Client: My antibody covers a surface of loops and helices on a bacterial DUF5615 domain-containing protein.

The target is: MARFYGNENLPLPVVEHLRNLGHDVLTSKDAGNANRRIPDEDVLEFAKETGRAVLTLNRVDFVRLHRKVSGIHAGIVTCTEDSDFVALADRVHDVISTLTNLDGVLVRITKTGHSIDPQPNDLPQ

The starting Fv is: VH: QVQLQESGPGLVKPSQTLSLTCSFSGFSLSIDMATVGWIRQPSGKGLEWLAYIYYDDDTDYNPSLKSRLTISKDTSKNQVSLKITSVTAADTAVYFCARVENGSPHYWGQGTLVTVSS VL: DIQMTQSTSSLSASVGDRVTITCRASQRIGKALAWYQQKPGKAVKLLIYYTSSLQSGVPSRFSGSGSGTDYTLTISSLQQEDFATYFCQQVLKGHHTFGQGTKLEIK

The two are predicted to dock like this:
């Protein structure tokens, strides 16, 4: 189970399917930020303040932001676009279910695979 | 104010390639992270989704038509184009472009009729 | 594919009537359903998205409801400008299929 902040471009069927799978998804509408142009830095800061990973279709800007803040955030999950919203949400669920903590982690999810940066460190457990 | 307008050839002969252009204003594909789609309606029939193009050049096609469709964009001109190869009489329809929000076509053009006839 | 069925192809009604138009999905789609209005020579207009959310600029006499597989569009007091064809669409998965349409005509 993960806690997400979904930015304004996340389709409602994706949000609803993730909630049905047991995830806590807060949208920009739920947070009172609908119809406001919020800079990506402030989106990430709001998510961090509420203990939520950002879930976004804005891959380029949030990958750049992950690097800019040197991983200081509560998680970033990026996805490629897909008109099959059930499949998109299922891929998010499947990848996130393998992780216990999203703090500082960038998860990039495509139709065919995913990456996790940084990888979980096994050495000093 | 969001506006979209389709343009096309009106008449196309069988086996040729149909080319359509959607010109829009009131939003930007890149700045607004917008999706544009094409929908068609054969005379007296329902609406059929054809293709979407996303802000990041990713695309989705109706699988029954995928081998004949190509959607593309020119962000600097605020245009999206659709090509349909090897047309037949079954491709005669009114063609609409639309801006898609929250998974739904929110803003539609007025449509352009294309007739495939020898 | 998810099939969307509008079992009534045509309805006749008078100005002031309460009108309901129905749509059925071949499988459960939750709230991922939209309604559209089409008039000849005009752009198609989104009325309702996500089953019951009214699109900006759409009169409040339009409302949507439903769950699971059965959905309705309601016009509470029909106006002259409401005579048109109405389509539903599933927006859940795959290619987003449309219903065949229901034409609302003057009685």
């Amino acid at each position: 189970m993960a806690r997400f902040y979904g930015n304004e471009n996340l389709p409602l069927p994706v949000v609803e399917h993730l909630r049905n799978l047991g995830h806590d998804v807060l949208t920009s509408k739920d947070a009172g930020n609908a119809n406001r142009r919020i800079p990506d830095e402030d989106v990430l800061e709001f998510a961090k303040e509420t203990g939520r990973a950002v879930l976004t279709l804005n891959r380029v800007d949030f990958v750049r932001l992950h690097r800019k803040v040197s991983g200081i955030h509560a998680g970033i999950v990026t996805c490629t676009e897909d008109s099959d919203f059930v499949a998109l949400a299922d891929r998010v669920h499947d990848v996130i279910s393998t992780l216990t903590n999203l703090d500082g982690v960038l998860v990039r999810i495509t139709k065919t695979g995913h990456s996790i940066d940084p990888q979980p460190n096994d050495l000093p457990q | 104010q969001v506006q979209l307008q389709e343009s096309g050839p009106g008449l196309v002969k069988p086996s040729q390639t149909l080319s359509l252009t959607c010109s829009f204003s009131g939003f930007s594909l890149s700045i607004d992270m917008a999706t544009v789609g094409w929908i068609r309606q054969p005379s007296g029939k329902g609406l059929e989704w054809l293709a979407y193009i996303y802000y990041d050049d990713d695309t989705d096609y109706n699988p029954s038509l995928k081998s004949r469709l190509t959607i593309s964009k020119d962000t600097s001109k605020n245009q999206v184009s659709l090509k349909i190869t090897s047309v037949t009489a079954a491709d005669t329809a009114v063609y609409f472009c639309a801006r898609v929000e929250n998974g739904s076509p929110h803003y539609w053009g007025q449509g352009t009729l294309v007739t495939v006839s020898s | 594919d998810i099939q969307m069925t509008q079992s009534t192809s045509s309805l006749s009604a008078s100005v002031g009537d309460r009108v309901t138009i129905t749509c059925r999905a071949s499988q459960r789609i939750g709230k991922a359903l939209a309604w559209y209005q089409q008039k000849p020579g005009k752009a198609v207009k989104l009325l309702i998205y996500y089953t019951s959310s009214l699109q900006s600029g759409v009169p409040s006499r339009f409302s949507g409801s439903g769950s699971g597989t059965d959905y309705t569009l309601t016009i509470s007091s029909l106006q002259q400008e409401d005579f048109a064809t109405y389509f539903c669409q599933q927006v859940l998965k795959g290619h987003h299929t449309f219903g065949q349409g229901t034409k609302l005509e003057i009685k």

Consultant: All structures and binding effects here are computed, not measured, and may be mistaken. Numbering is sequential along each chain. Binder residues are marked heavy or light; the rest are the target's.

Client: Heavy Gly103 grazes Phe85. Would the Gly103Glu candidate outcompete the starting design?

Consultant: No, plausibly it would lose badly. No reliable pose emerges, so contacts cannot explain it; perhaps a larger, charged residue fits poorly beside that ring.

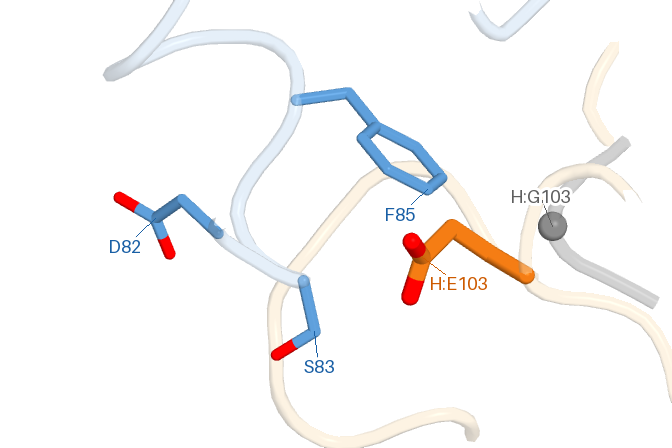
Heavy Gly103Glu, overlaid on the earlier pose near Asp82, Ser83 and Phe85, with the old residue gray, the new orange and the target blue. Here and below, any dashes link polar atoms that lie close in one sampled model; the discussion ignores those that don't recur across predictions.

Client: Heavy Asn102 has no stable contact. What is the expected affinity change for Asn102Gln?

Consultant: An increase, making this the running best. Glutamine rests against Pro11 and hydrogen-bonds to the Leu12 backbone, probably thanks to its extra reach.

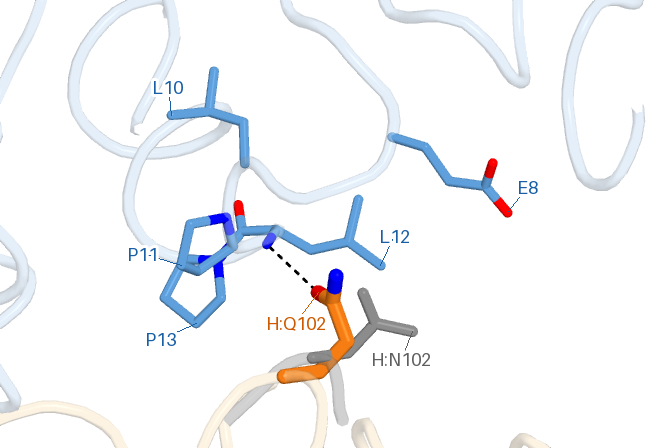
Heavy Asn102Gln near Pro11, Leu12 and Pro13.

Client: Light Val91 skims Pro13 and Phe85; light His96 lies against Ser83 and Phe85, hydrogen-bonding to the Ser83 backbone. Would you expect Val91Leu with His96Asn to help engagement?

Consultant: No, I expect them to hinder it. Leucine only brushes Phe85, and asparagine Ser83. Losing histidine's contacts may matter, but the edits cannot be separated.

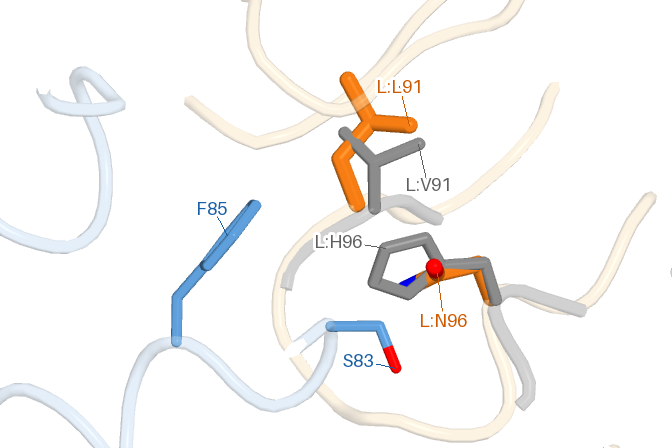
Light Val91Leu and His96Asn near Ser83 and Phe85.

Client: Light Lys31 scarcely reaches Glu16. Were the binder to carry Lys31Ser, how would it fare?

Consultant: Likely better, and it becomes the running best. Serine hydrogen-bonds to Glu16 through both backbone and side chain, suggesting that a short donor suits this carboxylate better than a long, flexible cation.

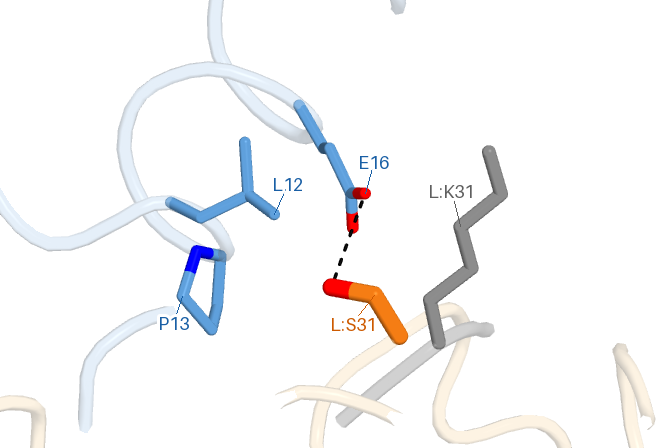
Light Lys31Ser near Leu12, Pro13 and Glu16.

Client: Heavy Asp60 sits near Asp82, hydrogen-bonds to Ser83 and salt-bridges Lys111. Light Leu92 touches Val86 and shares a backbone hydrogen bond with Phe85. Does Asp60Lys with Leu92Arg improve complementarity?

Consultant: No, predicted binding worsens sharply, leaving no dependable pose. Lysine might repel Lys111, and arginine might suit nonpolar Val86 poorly; neither can be singled out.

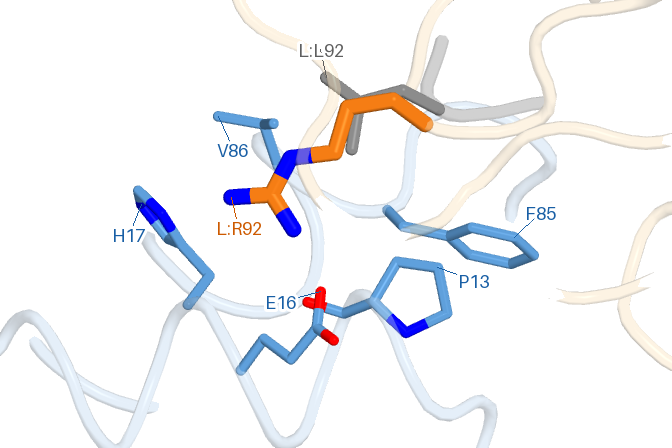
Light Leu92Arg, overlaid on the earlier pose near Pro13, Phe85 and Val86.

Client: Light Val91 now just brushes Phe85. Would Val91Ala leave the binder binding any differently?

Consultant: Yes, more weakly, by prediction. Alanine grazes Pro13 and Phe85, so contacts explain little; valine may support the loop's shape.

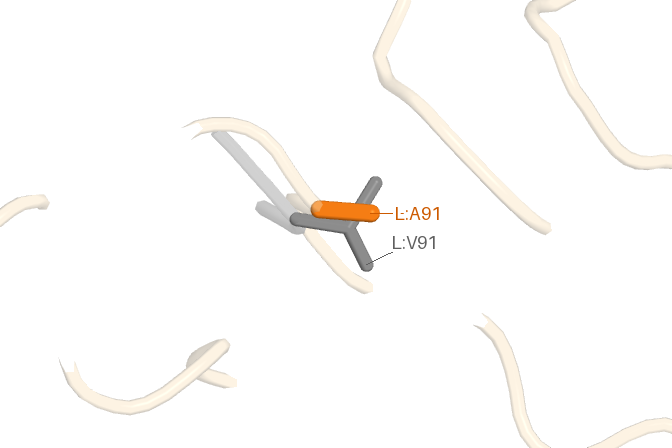
Light Val91Ala, with no target residue near enough to draw.

Client: Light Leu92 has its Val86 contact and Phe85 backbone bond. Would Leu92Ile outcompete the running best?

Consultant: No, plausibly it would lose. Isoleucine keeps both and adds Pro13, so its contacts do not explain this. Branching nearer the backbone may strain the loop.

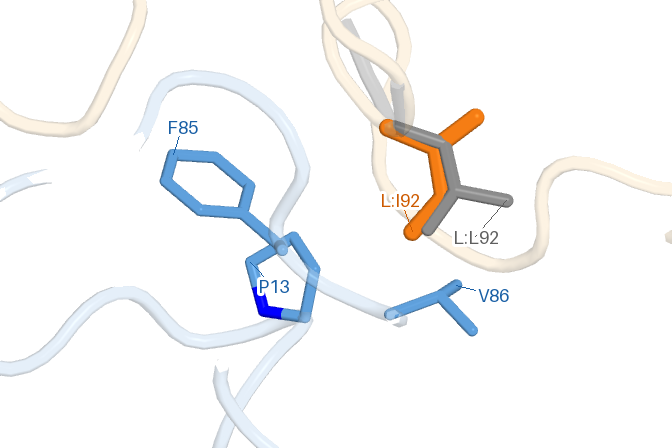
Light Leu92Ile near Pro13, Phe85 and Val86.

Client: Heavy Asp56 lies against Arg59 in a salt bridge. What affinity change is expected for Asp56Asn?

Consultant: A decrease. Neutral asparagine only skims Leu57, Arg59 and Glu81. Heavy Asp58 picks up a bridge to Arg59, apparently without making up for the missing charge.

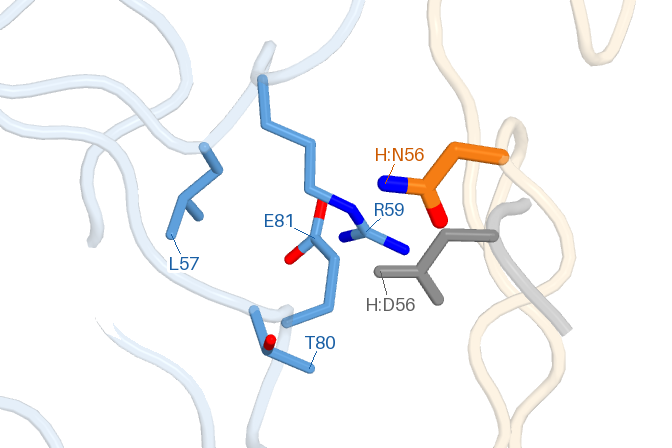
Heavy Asp56Asn near Leu57, Arg59 and Glu81.

Client: Light Tyr50 covers Leu12 and Pro13 and hydrogen-bonds to the Leu12 backbone. Would you expect Tyr50His to help?

Consultant: No, I expect poorer engagement. Histidine keeps only the packing against Leu12; its smaller ring probably cannot span the patch.

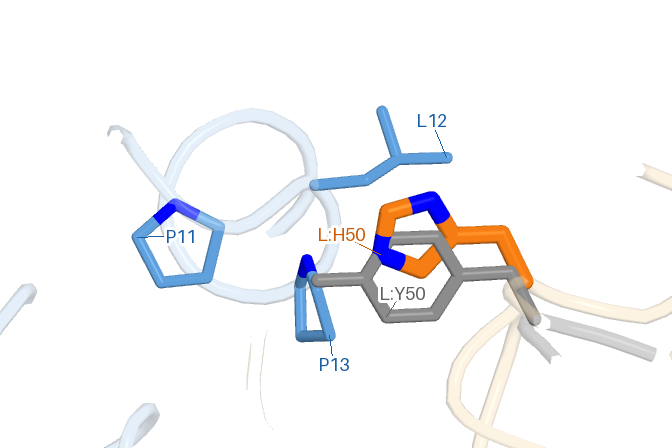
Light Tyr50His near Pro11, Leu12 and Pro13.

Client: Heavy Tyr55 touches Glu81 and hydrogen-bonds to the Leu57 backbone, while light Ser31 holds Glu16. How would a candidate carrying Tyr55Phe and Ser31Lys fare?

Consultant: Likely far worse. Phenylalanine, lacking the hydroxyl, loses the Leu57 bond, and lysine lets go of Glu16. Undoing the earlier serine gain probably contributes, but each edit's share is unknown.

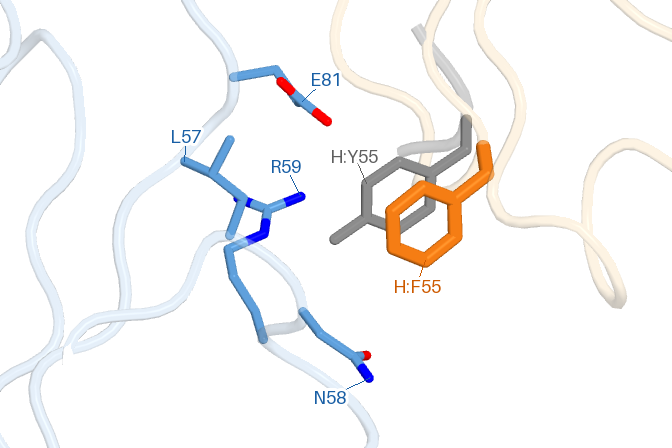
Heavy Tyr55Phe near Leu57, Asn58 and Glu81.

Client: Light Lys93 rests on Asp84 and Val86, and light Gly94 hardly meets Ser83 and Asp84. Does Lys93Arg with Gly94Leu improve complementarity?

Consultant: Yes, predicted binding improves, and both edits join the running best. Arginine salt-bridges Asp84 and keeps Val86, while leucine settles against Ser83 and Asp84. Ser83 also trades a hydrogen bond with heavy Asp60 for one with heavy Tyr54. Charge pairing, filled space or both could be responsible.

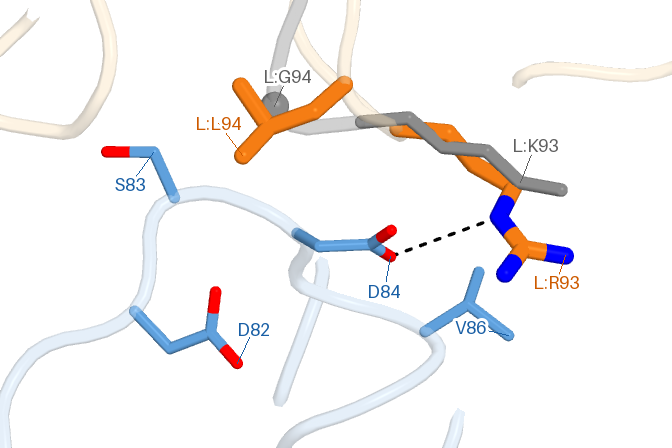
Light Lys93Arg and Gly94Leu near Ser83, Asp84 and Val86.

Client: Light Leu92 still meets Val86 and the Phe85 backbone. Would a Leu92Gly candidate bind any differently?

Consultant: Yes, it is predicted to bind more weakly. Glycine makes backbone bonds with Phe85 and Val86, but the packing disappears, as does light Arg93's salt bridge. Leucine's bulk may steady this loop.

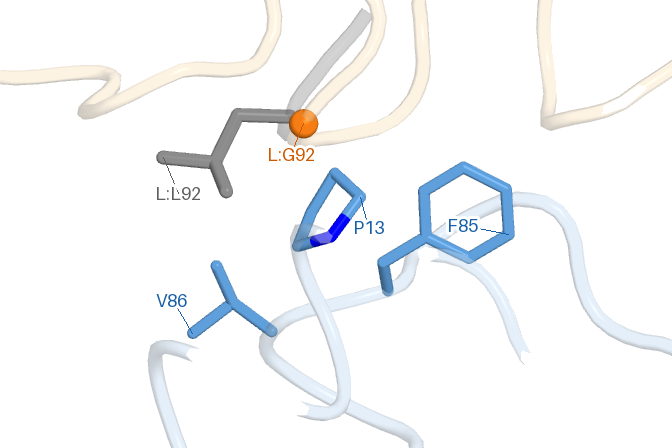
Light Leu92Gly near Pro13, Phe85 and Val86.

Client: Heavy Tyr54 leans on Glu81 and hydrogen-bonds to Ser83's backbone and side chain. Would Tyr54Leu outcompete the running best?

Consultant: No, plausibly it would lose. Leucine retains Glu81 but neither Ser83 bond, probably because it has no hydroxyl to offer.

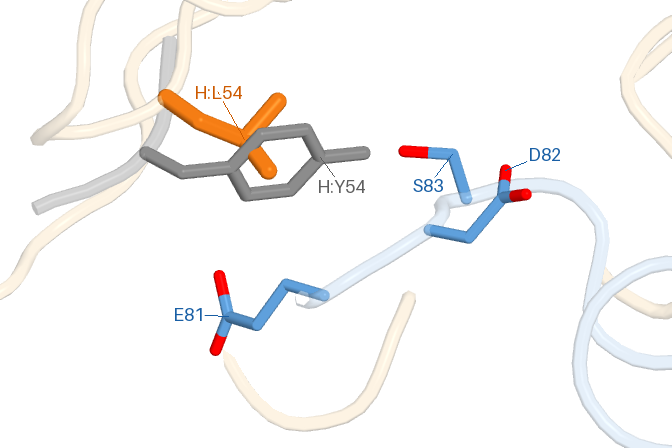
Heavy Tyr54Leu near Glu81, Asp82 and Ser83.

Client: Light Gly30 grazes Glu16. What is the expected affinity change for Gly30His?

Consultant: A decrease. Histidine finds no lasting partner, and light Ser31 loses both Glu16 bonds. Glycine may permit the backbone shape that positions the serine.

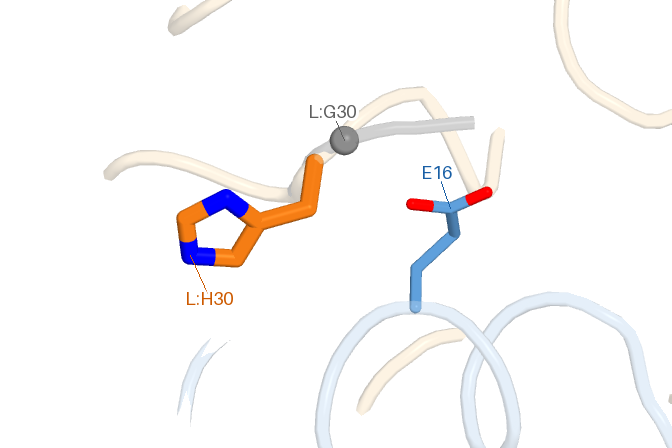
Light Gly30His near Glu16.

Client: Given heavy Tyr54's Glu81 packing and Ser83 bonds, would you expect Tyr54Asn to help engagement?

Consultant: No, I expect it to hinder. Asparagine hydrogen-bonds to the Glu81 backbone instead, and neighbouring heavy Tyr55 loses its hold on Leu57 and Glu81. Polarity without tyrosine's reach seems insufficient.

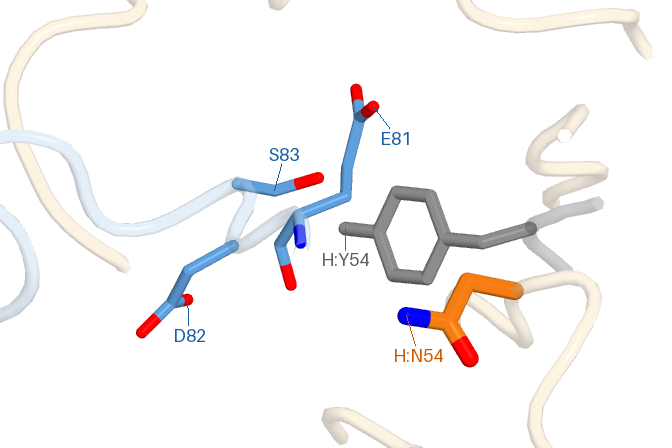
Heavy Tyr54Asn near Glu81, Asp82 and Ser83.

Client: With light Gly30 only skimming Glu16, how would Gly30Arg fare against the running best?

Consultant: Likely far worse. Arginine merely brushes His17 and Asn20 rather than pairing with Glu16. Light Ser31 again loses its bonds, and light Tyr50 its Leu12 bond, reinforcing the idea that a bulky side chain here disturbs the loop.

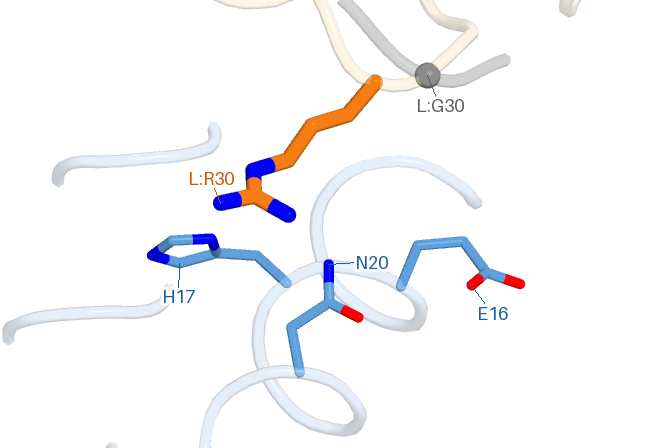
Light Gly30Arg near Glu16, His17 and Asn20.

Client: Light Thr51 makes no persistent contact. Does Thr51Ala improve complementarity?

Consultant: No, predicted binding is about unchanged, so threonine stays. Alanine also sits clear of the target, which probably explains the indifference.

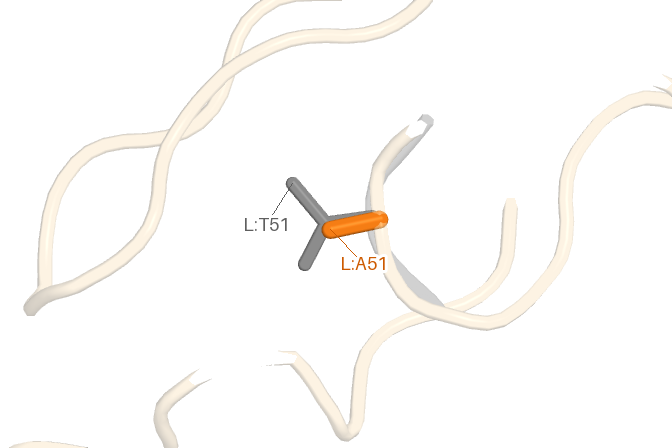
Light Thr51Ala, with no target residue near enough to draw.

Client: Which design comes out best overall?

Consultant: The one carrying heavy Asn102Gln and light Lys31Ser, Lys93Arg and Gly94Leu. It is predicted to bind far better than the start, with a confidently modelled interface.

Its sequence is: VH: QVQLQESGPGLVKPSQTLSLTCSFSGFSLSIDMATVGWIRQPSGKGLEWLAYIYYDDDTDYNPSLKSRLTISKDTSKNQVSLKITSVTAADTAVYFCARVEQGSPHYWGQGTLVTVSS VL: DIQMTQSTSSLSASVGDRVTITCRASQRIGSALAWYQQKPGKAVKLLIYYTSSLQSGVPSRFSGSGSGTDYTLTISSLQQEDFATYFCQQVLRLHHTFGQGTKLEIK

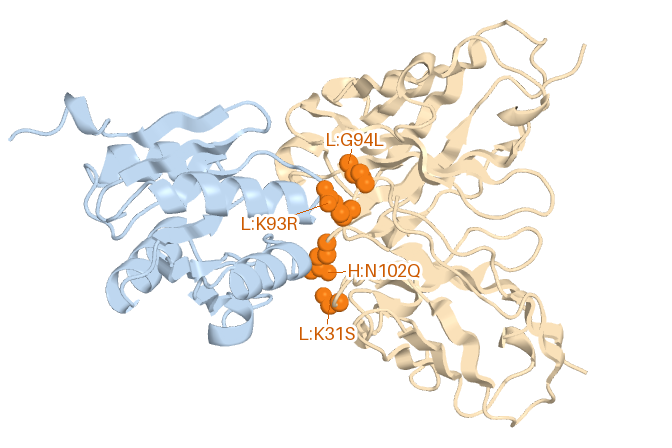
The final complex, with the target pale blue, the binder pale orange and the changed side chains as orange spheres.

Client: What does this target want from a binder?

Consultant: Along Glu81 to Val86, the predictions favor a hydroxyl-bearing ring at heavy 54 and leucine's particular shape at light 92, with valine beside it at light 91. They also favor arginine and leucine at light 93 and 94, judged only as a pair. Arg59 prefers an acid at heavy 56. Heavy Tyr55, heavy Asp60 and light His96 look worth keeping for their polar contacts, though none is edited alone.

On the helix carrying Leu12, Pro13 and Glu16, they favor tyrosine at light 50, a small hydrogen-bond donor at light 31 and glycine at light 30. Glutamine is preferred at heavy 102, although its contacts do not persist in the final model.

They argue against bulk at light 30, glutamate at heavy 103, shrinking the contacting tyrosines, and assuming that a positive charge near Glu16 will pair with it.